Engineer: The target is a DUF4258 domain-containing protein from an unclassified Candidatus Rokubacteria bacterium, and the binder is a nanobody. Both are numbered sequentially along the chain shown.
Target sequence: MILCVEPIRFTRHARNRMRRYRIGDALAEDAVRSADWEEPTVSGRLNCWKRVAERFLRVTVREEPERIVVISAVFKRQPPAGSAHP
Starting nanobody: QVQLQESGGGLVQAGGSLRLSCAASGNIDSNWAMGWYRQAPGKEREFVAGITSGGATYADSVKGRFTISRDNAKNTVYLQMNSLKPEDTAVYYCAAADLKDEDEYWGQGTQVTVSS
Where does the nanobody sit, and what holds it there?

Analyst: It sits across target strand residues E39 to T41, R45 and R58 to T60, the V42-S43 loop, the P80-G82 loop, and the helix carrying H13 and R17. Both binding outcomes and structures here are computed from modelled complexes, not measured, so whether any of these designs really binds is unknown.

The nanobody's framework covers one side. Its Y37 and Q39 hydrogen-bond to the backbone of target P40 and G82, its R45 forms a salt bridge with target E39, and its F47 packs on P40 and T41. In CDR1 and CDR2, binder A33 and T52 pack against the V42-S43 loop. CDR3 brings a run of acids to a basic patch: binder D101 and D103 pair with target R17, E102 with target R45, and E104 with target R58. Binder L99 packs on S43, and its backbone hydrogen-bonds to target R45.

Engineer: Start in CDR2. Does T57N push the affinity of the binder up or down?

Analyst: Up, by prediction, and the mutant becomes the current lead. Binder T57 has no steady contact with the target, while N57 lightly touches target T41, V42 and G44. Binder K100, in CDR3, also comes to pack on target H13. Asparagine's polar side chain probably suits this mostly polar edge of the site, though the new contact is slim.

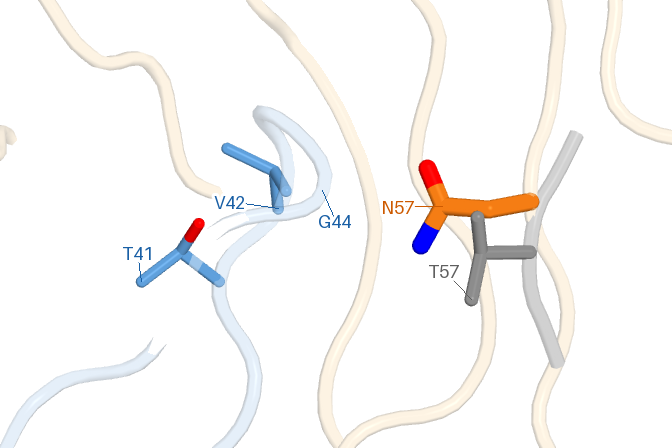
T57N in close-up, with the old side chain in gray, the new one in orange and target residues T41, V42 and G44 in blue. Here and below, any dashes link polar atoms that lie close in one sampled model; a bond that most other predictions lack is treated as absent in the text.

Engineer: Now a pair, N57S+D103Y, in CDR2 and CDR3. Does it strengthen or weaken the complex with the target?

Analyst: It weakens it, and by a wide margin in the predictions, so the lead stays. N57 has only its light touch on T41, V42 and G44 to lose, but binder D103 holds a salt bridge with target R17. Tyrosine has no negative charge to offer that arginine, which may be the larger loss. The model settles on no reliable placement for this mutant, and the two swaps can't be separated.

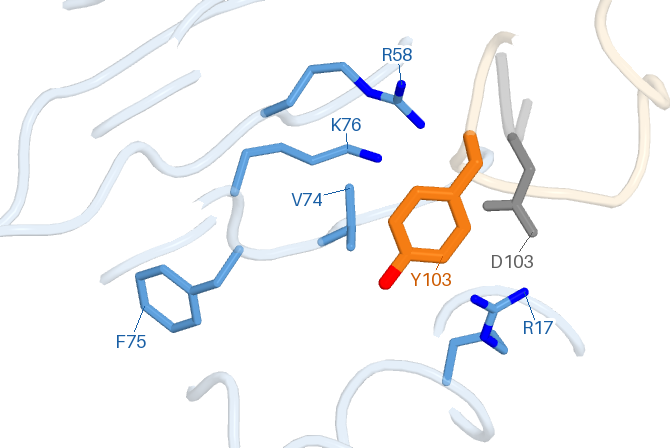
D103Y laid onto the earlier design's pose, with target residues R17, R58, V74, F75 and K76.

Engineer: How would binding shift if the binder took on D101L+E102Q, both in CDR3?

Analyst: It would likely weaken severely, so the lead is unchanged. In the lead, binder D101 packs on target H13, forms a salt bridge with R17 and makes a backbone hydrogen bond to S72. Binder E102 pairs with target R45, hydrogen-bonds to S43, packs on R45 and T60, and reaches R58 through its backbone. Both replacements are uncharged, so the likely problem is two acids lost in front of arginines. The modelled pose is too uncertain to say what replaces those contacts.

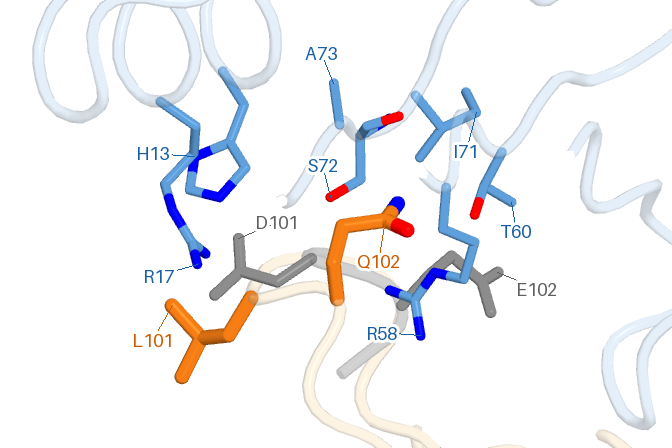
D101L and E102Q laid onto the earlier design's pose, with target residues H13, R17, R58, T60, I71, S72 and A73.

Engineer: Compare the G35D mutant, changed at the end of CDR1, with the current lead: which binds the target more tightly?

Analyst: The current lead does, by a large predicted margin. Binder G35 only grazes target V42, so little contact is at stake. The swap puts a bulkier, charged side chain beside a hydrophobic valine, a plausible reason for the drop. It is the only change here, so the loss belongs to it, even though the model gives no dependable new pose.

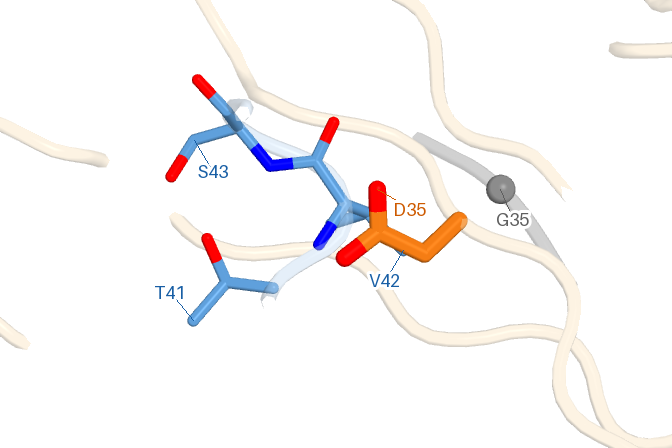
G35D laid onto the earlier design's pose, with target residues T41, V42 and S43.

Engineer: Does A33L+I51Q, in CDR1 and CDR2, push the affinity up or down?

Analyst: Down, and far down in the predictions; the lead holds. Binder A33 packs on target V42 and S43, and I51 shares a backbone-to-backbone hydrogen bond with V42. Leucine is much larger than alanine, and glutamine is polar where isoleucine was greasy. Either could disturb this close stretch, but the pair doesn't show which one does, and the mutant's pose is unclear.

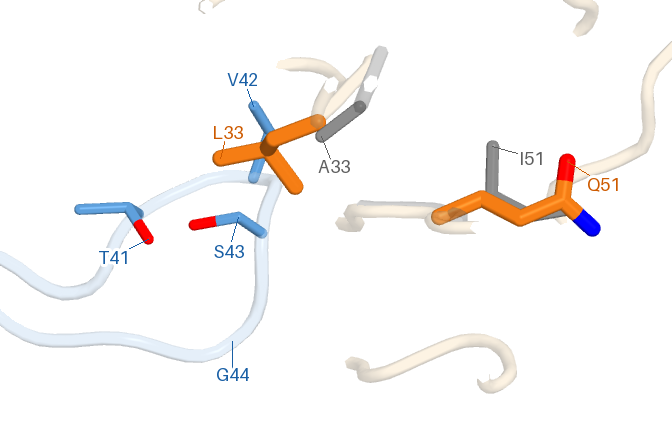
A33L and I51Q laid onto the earlier design's pose, with target residues T41, V42, S43 and G44.

Engineer: Does G50W+N57L, both in CDR2, strengthen or weaken the complex?

Analyst: It weakens it, again heavily by prediction, and isn't kept. Binder G50 lightly touches target V42, and N57 does the same to T41, V42 and G44. Tryptophan is the largest side chain there is and glycine has none, so crowding is a reasonable guess. Leucine also removes asparagine's polar group. The model can't place the mutant with confidence, and the shares of blame stay unknown.

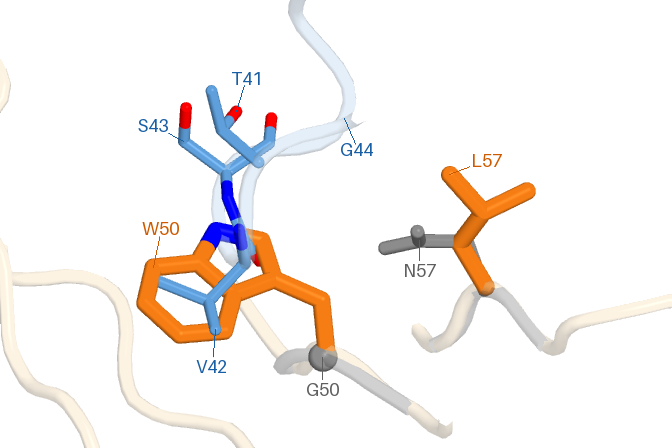
G50W and N57L laid onto the earlier design's pose, with target residues T41, V42, S43 and G44.

Engineer: How would binding shift with G35A+D103G, in CDR1 and CDR3?

Analyst: It would probably weaken a great deal, so the lead remains. Binder G35 just brushes target V42, and alanine adds only a little bulk there. D103G removes the acid that pairs with target R17, a loss of charge that probably counts against it. No trustworthy pose emerges, and this pair alone can't divide the effect.

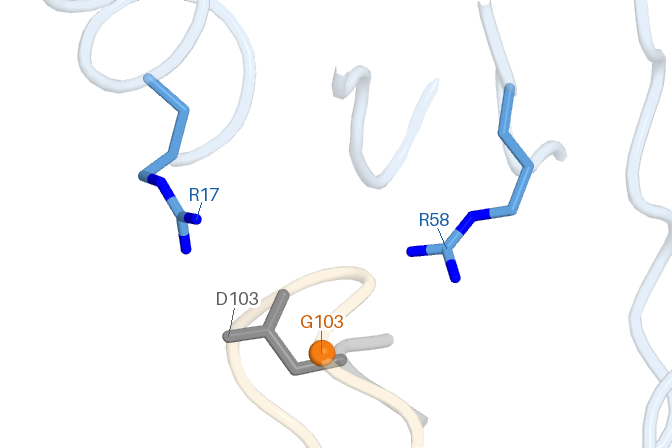
D103G laid onto the earlier design's pose, with target residues R17 and R58.

Engineer: Keep D103G but pair it with a CDR2 change, I51V. Which binds more tightly, this mutant or the current lead?

Analyst: The current lead, by prediction, though the gap is smaller than in most of the losses so far. This time the complex keeps a readable pose. Binder G103 has no steady contact, so the salt bridge with target R17 is gone. V51 still grazes target V42 but loses the backbone hydrogen bond. Binder L99 stops packing on S43, while the backbone of K100 gains a hydrogen bond to H13. Since D103G is tolerated better here than beside G35A, the alanine at 35 may have done part of the earlier damage.

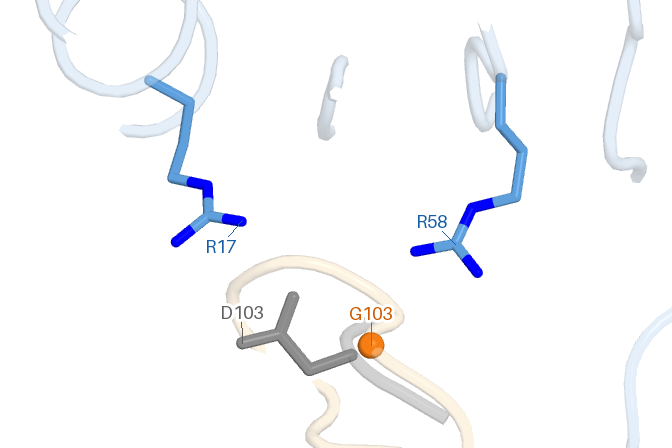
D103G in close-up, with target residues R17 and R58.

Engineer: Back to CDR1 with a single swap. Does A33I push the affinity up or down?

Analyst: Down, by a large predicted margin, and the lead stays. Binder A33 packs snugly on target V42 and S43. Isoleucine is bulkier, and there may be no space for it, which would also fit the failure of the pair containing A33L. Here the swap stands alone, so the loss is its own. Its modelled pose is not reliable enough to read new contacts.

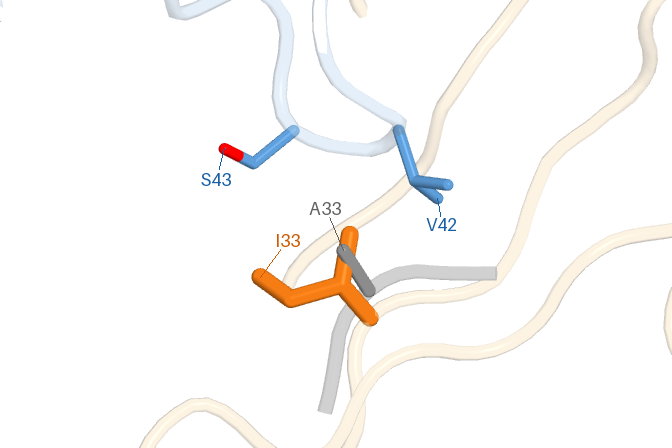
A33I in close-up, with target residues V42 and S43.

Engineer: Does L99A, in CDR3, strengthen or weaken the complex?

Analyst: It does neither; the prediction is about level, so the lead isn't replaced. A99 gives up leucine's packing on target S43 but keeps the backbone hydrogen bond to target R45. Around it, binder D101 trades its salt bridge with target R17 and backbone bond to S72 for a salt bridge with target R45, a hydrogen bond to S43 and packing on T41. The binder's own R45 stops packing on P80. Leucine's greasy bulk seems to earn little against a polar serine.

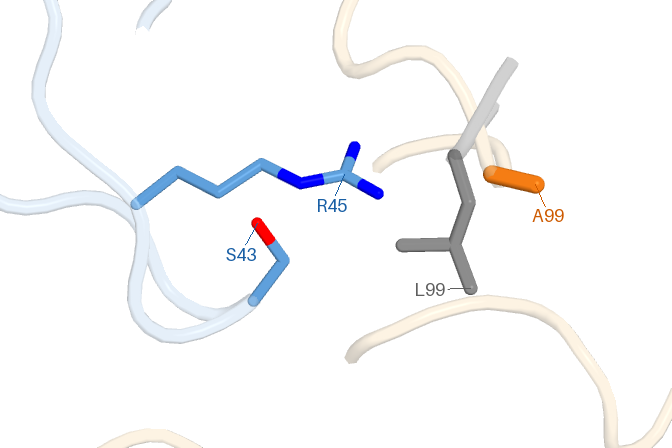
L99A in close-up, with target residues S43 and R45.

Engineer: How would binding shift with G35L+D103P, in CDR1 and CDR3?

Analyst: It would likely weaken sharply, and the lead carries on. Binder G35 has only its faint touch on target V42, while D103 has the salt bridge with R17. Leucine adds bulk at the first site, and proline brings no charge to the second. Both may hurt, but nothing separates them, and the mutant has no settled pose.

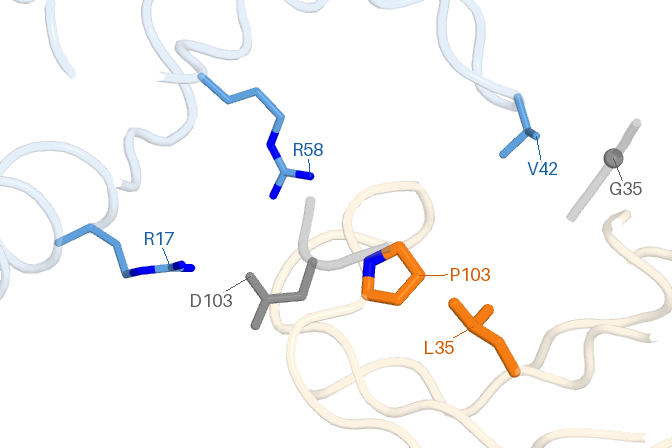
G35L and D103P in close-up, with target residues R17, V42 and R58.

Engineer: Compare N57D+E102A, in CDR2 and CDR3, with the current lead: which binds more tightly?

Analyst: The current lead, by a wide predicted margin. Binder E102 has much to lose: its salt bridge with target R45, a hydrogen bond to S43, and packing on R45 and T60. Alanine can supply neither the charge nor the reach. N57 has only light contacts with T41, V42 and G44, and what a negative charge does there can't be read from this pair or its uncertain pose.

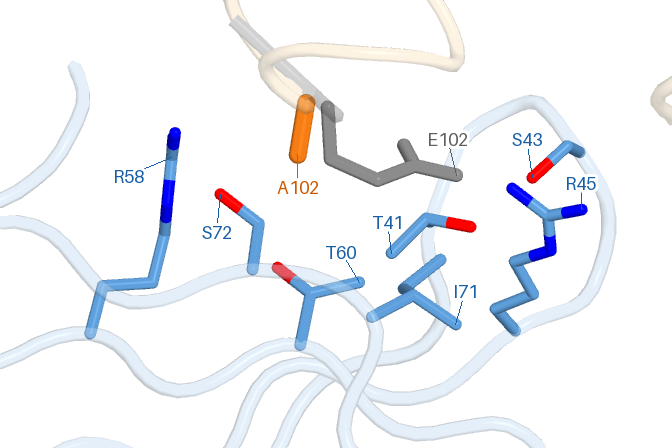
E102A in close-up, with target residues T41, S43, R45, R58, T60, I71 and S72.

Engineer: Does T52S+L99T, in CDR2 and CDR3, push the affinity up or down?

Analyst: Up, by prediction, and this mutant becomes the current lead. The contacts don't explain it well, because they get lighter. Binder S52 only grazes target S43, where T52 packed on it. T99 drops leucine's packing on S43 and keeps the backbone hydrogen bond to target R45. Smaller or more polar side chains may simply suit this serine better, but the gain belongs to the pair.

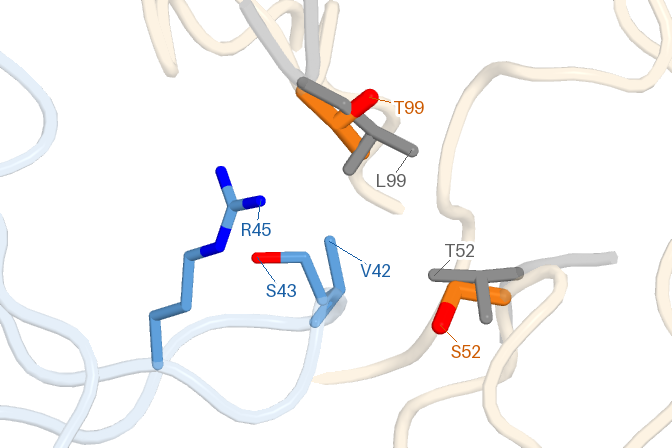
T52S and L99T in close-up, with target residues V42, S43 and R45.

Engineer: Does D101Q+D103Q, both in CDR3, strengthen or weaken the complex?

Analyst: It weakens it badly in the predictions, so the lead stands. In this lead, binder D101 forms a salt bridge with target R17, packs on it, hydrogen-bonds to H13, and makes backbone hydrogen bonds to R58 and S72. D103 now only skims R17 and R58. Glutamine is polar but neutral, so the lost charge near these arginines is the likeliest cause. The pose is unresolved, and the two positions can't be told apart.

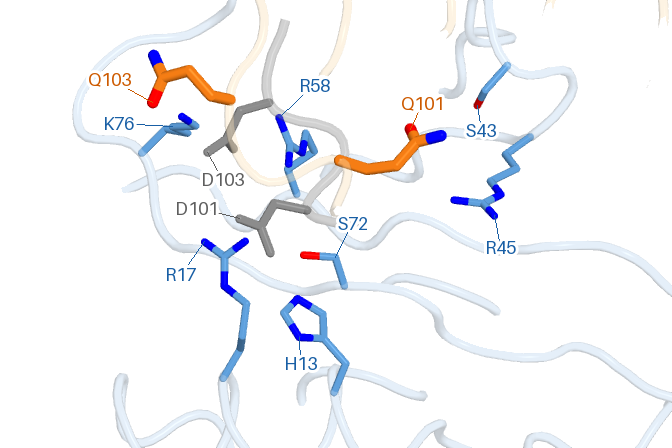
D101Q and D103Q laid onto the earlier design's pose, with target residues H13, R17, S43, R45, R58, S72 and K76.

Engineer: How would binding shift with A33G+K100Y, in CDR1 and CDR3?

Analyst: It would probably strengthen, and the mutant takes over as the current lead. Binder G33 keeps only a light touch on target V42 and S43. K100 had packed on H13 and bonded to it through its backbone; Y100 loses that bond but packs on both H13 and I71. An aromatic ring plausibly suits that pair better than a charged lysine. Nearby, binder S52 now packs on S43, and D101 hydrogen-bonds to T41 and packs on it, giving up its hydrogen bond to H13 and backbone bond to S72. E102 loses its hydrogen bond to S43. The credit is shared between the swaps.

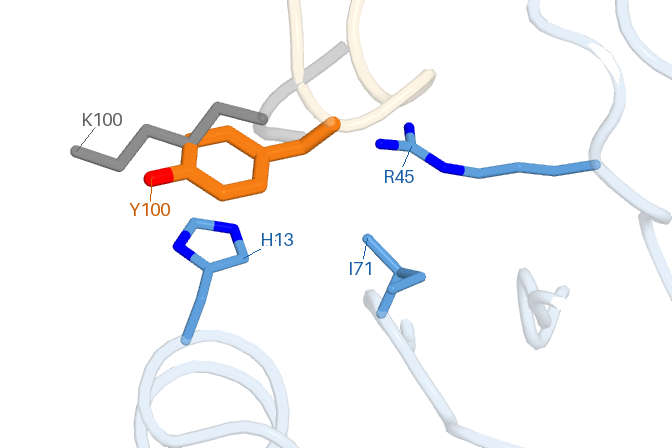
K100Y in close-up, with target residues H13, R45 and I71.

Engineer: Compare G35A+E102L, in CDR1 and CDR3, with the current lead: which binds more tightly?

Analyst: The current lead, by a large predicted margin. Its E102 now forms a salt bridge with target R17, hydrogen-bonds to H13 and S72, packs on all three, and reaches R58 through its backbone. Leucine can't replace that charge, a likely cause of the loss. G35A adds bulk beside V42 and may contribute, but the pose is too uncertain to tell.

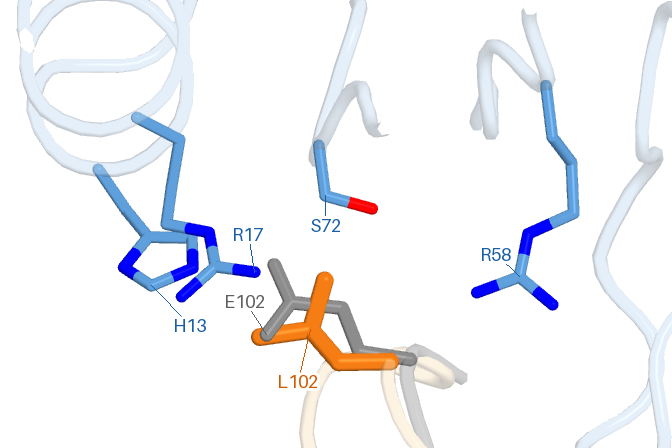
E102L in close-up, with target residues H13, R17, R58 and S72.

Engineer: Which design is the overall best, then, and how does it compare with the start?

Analyst: It is the A33G+K100Y mutant, which also carries T57N, T52S and L99T. It is predicted to bind far better than the starting nanobody, with a confidently modelled interface.
Final nanobody: QVQLQESGGGLVQAGGSLRLSCAASGNIDSNWGMGWYRQAPGKEREFVAGISSGGANYADSVKGRFTISRDNAKNTVYLQMNSLKPEDTAVYYCAAADTYDEDEYWGQGTQVTVSS

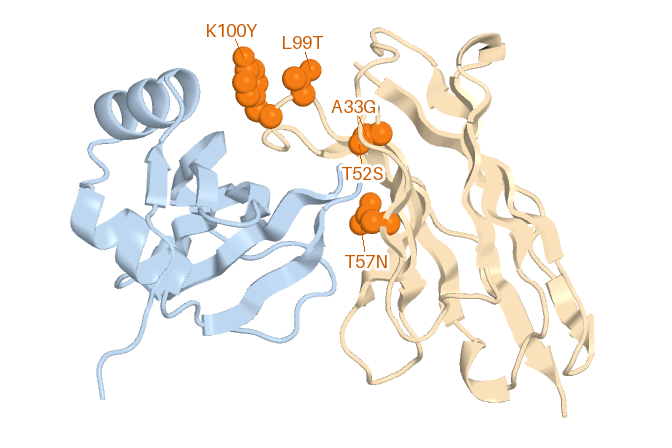
The whole final complex, with the target in pale blue, the binder in pale orange and the side chains that differ from the start as orange spheres.

Engineer: What does this target want from a binder?

Analyst: Above all, the predictions favor acids in CDR3 facing the target's basic patch. In the final model, binder D101 pairs with target R45, E102 with R17, and E104 with R58. Every mutant that replaced D101, E102 or D103 lost, whether with neutral polar, greasy or small residues. Those swaps always came in pairs, so the cost of each is uncertain, and E104 was never varied.

Next, they favor little bulk against the V42-S43 loop. At binder position 33, isoleucine alone fails badly and leucine fails in a pair, while glycine appears in a winning pair. G35 is best left alone: aspartate fails by itself, and alanine and leucine fail in pairs. Tryptophan at 50 also looks risky, though it was tried only alongside N57L.

Small or polar residues suit the surroundings. Serine at 52 and threonine at 99 win together, and position 99 does its steady work through the backbone. Asparagine at 57 beats threonine on its own, while serine, leucine and aspartate there appear only in losing pairs. At 100, a tyrosine packing on H13 and I71 looks favorable, with its credit shared with A33G.

Finally, keep the framework side: binder Y37 and Q39 hydrogen-bonding to the target's backbone, R45 paired with target E39, and F47 packing on P40, T41 and V42. None of these was varied, so their value is inferred from contacts alone.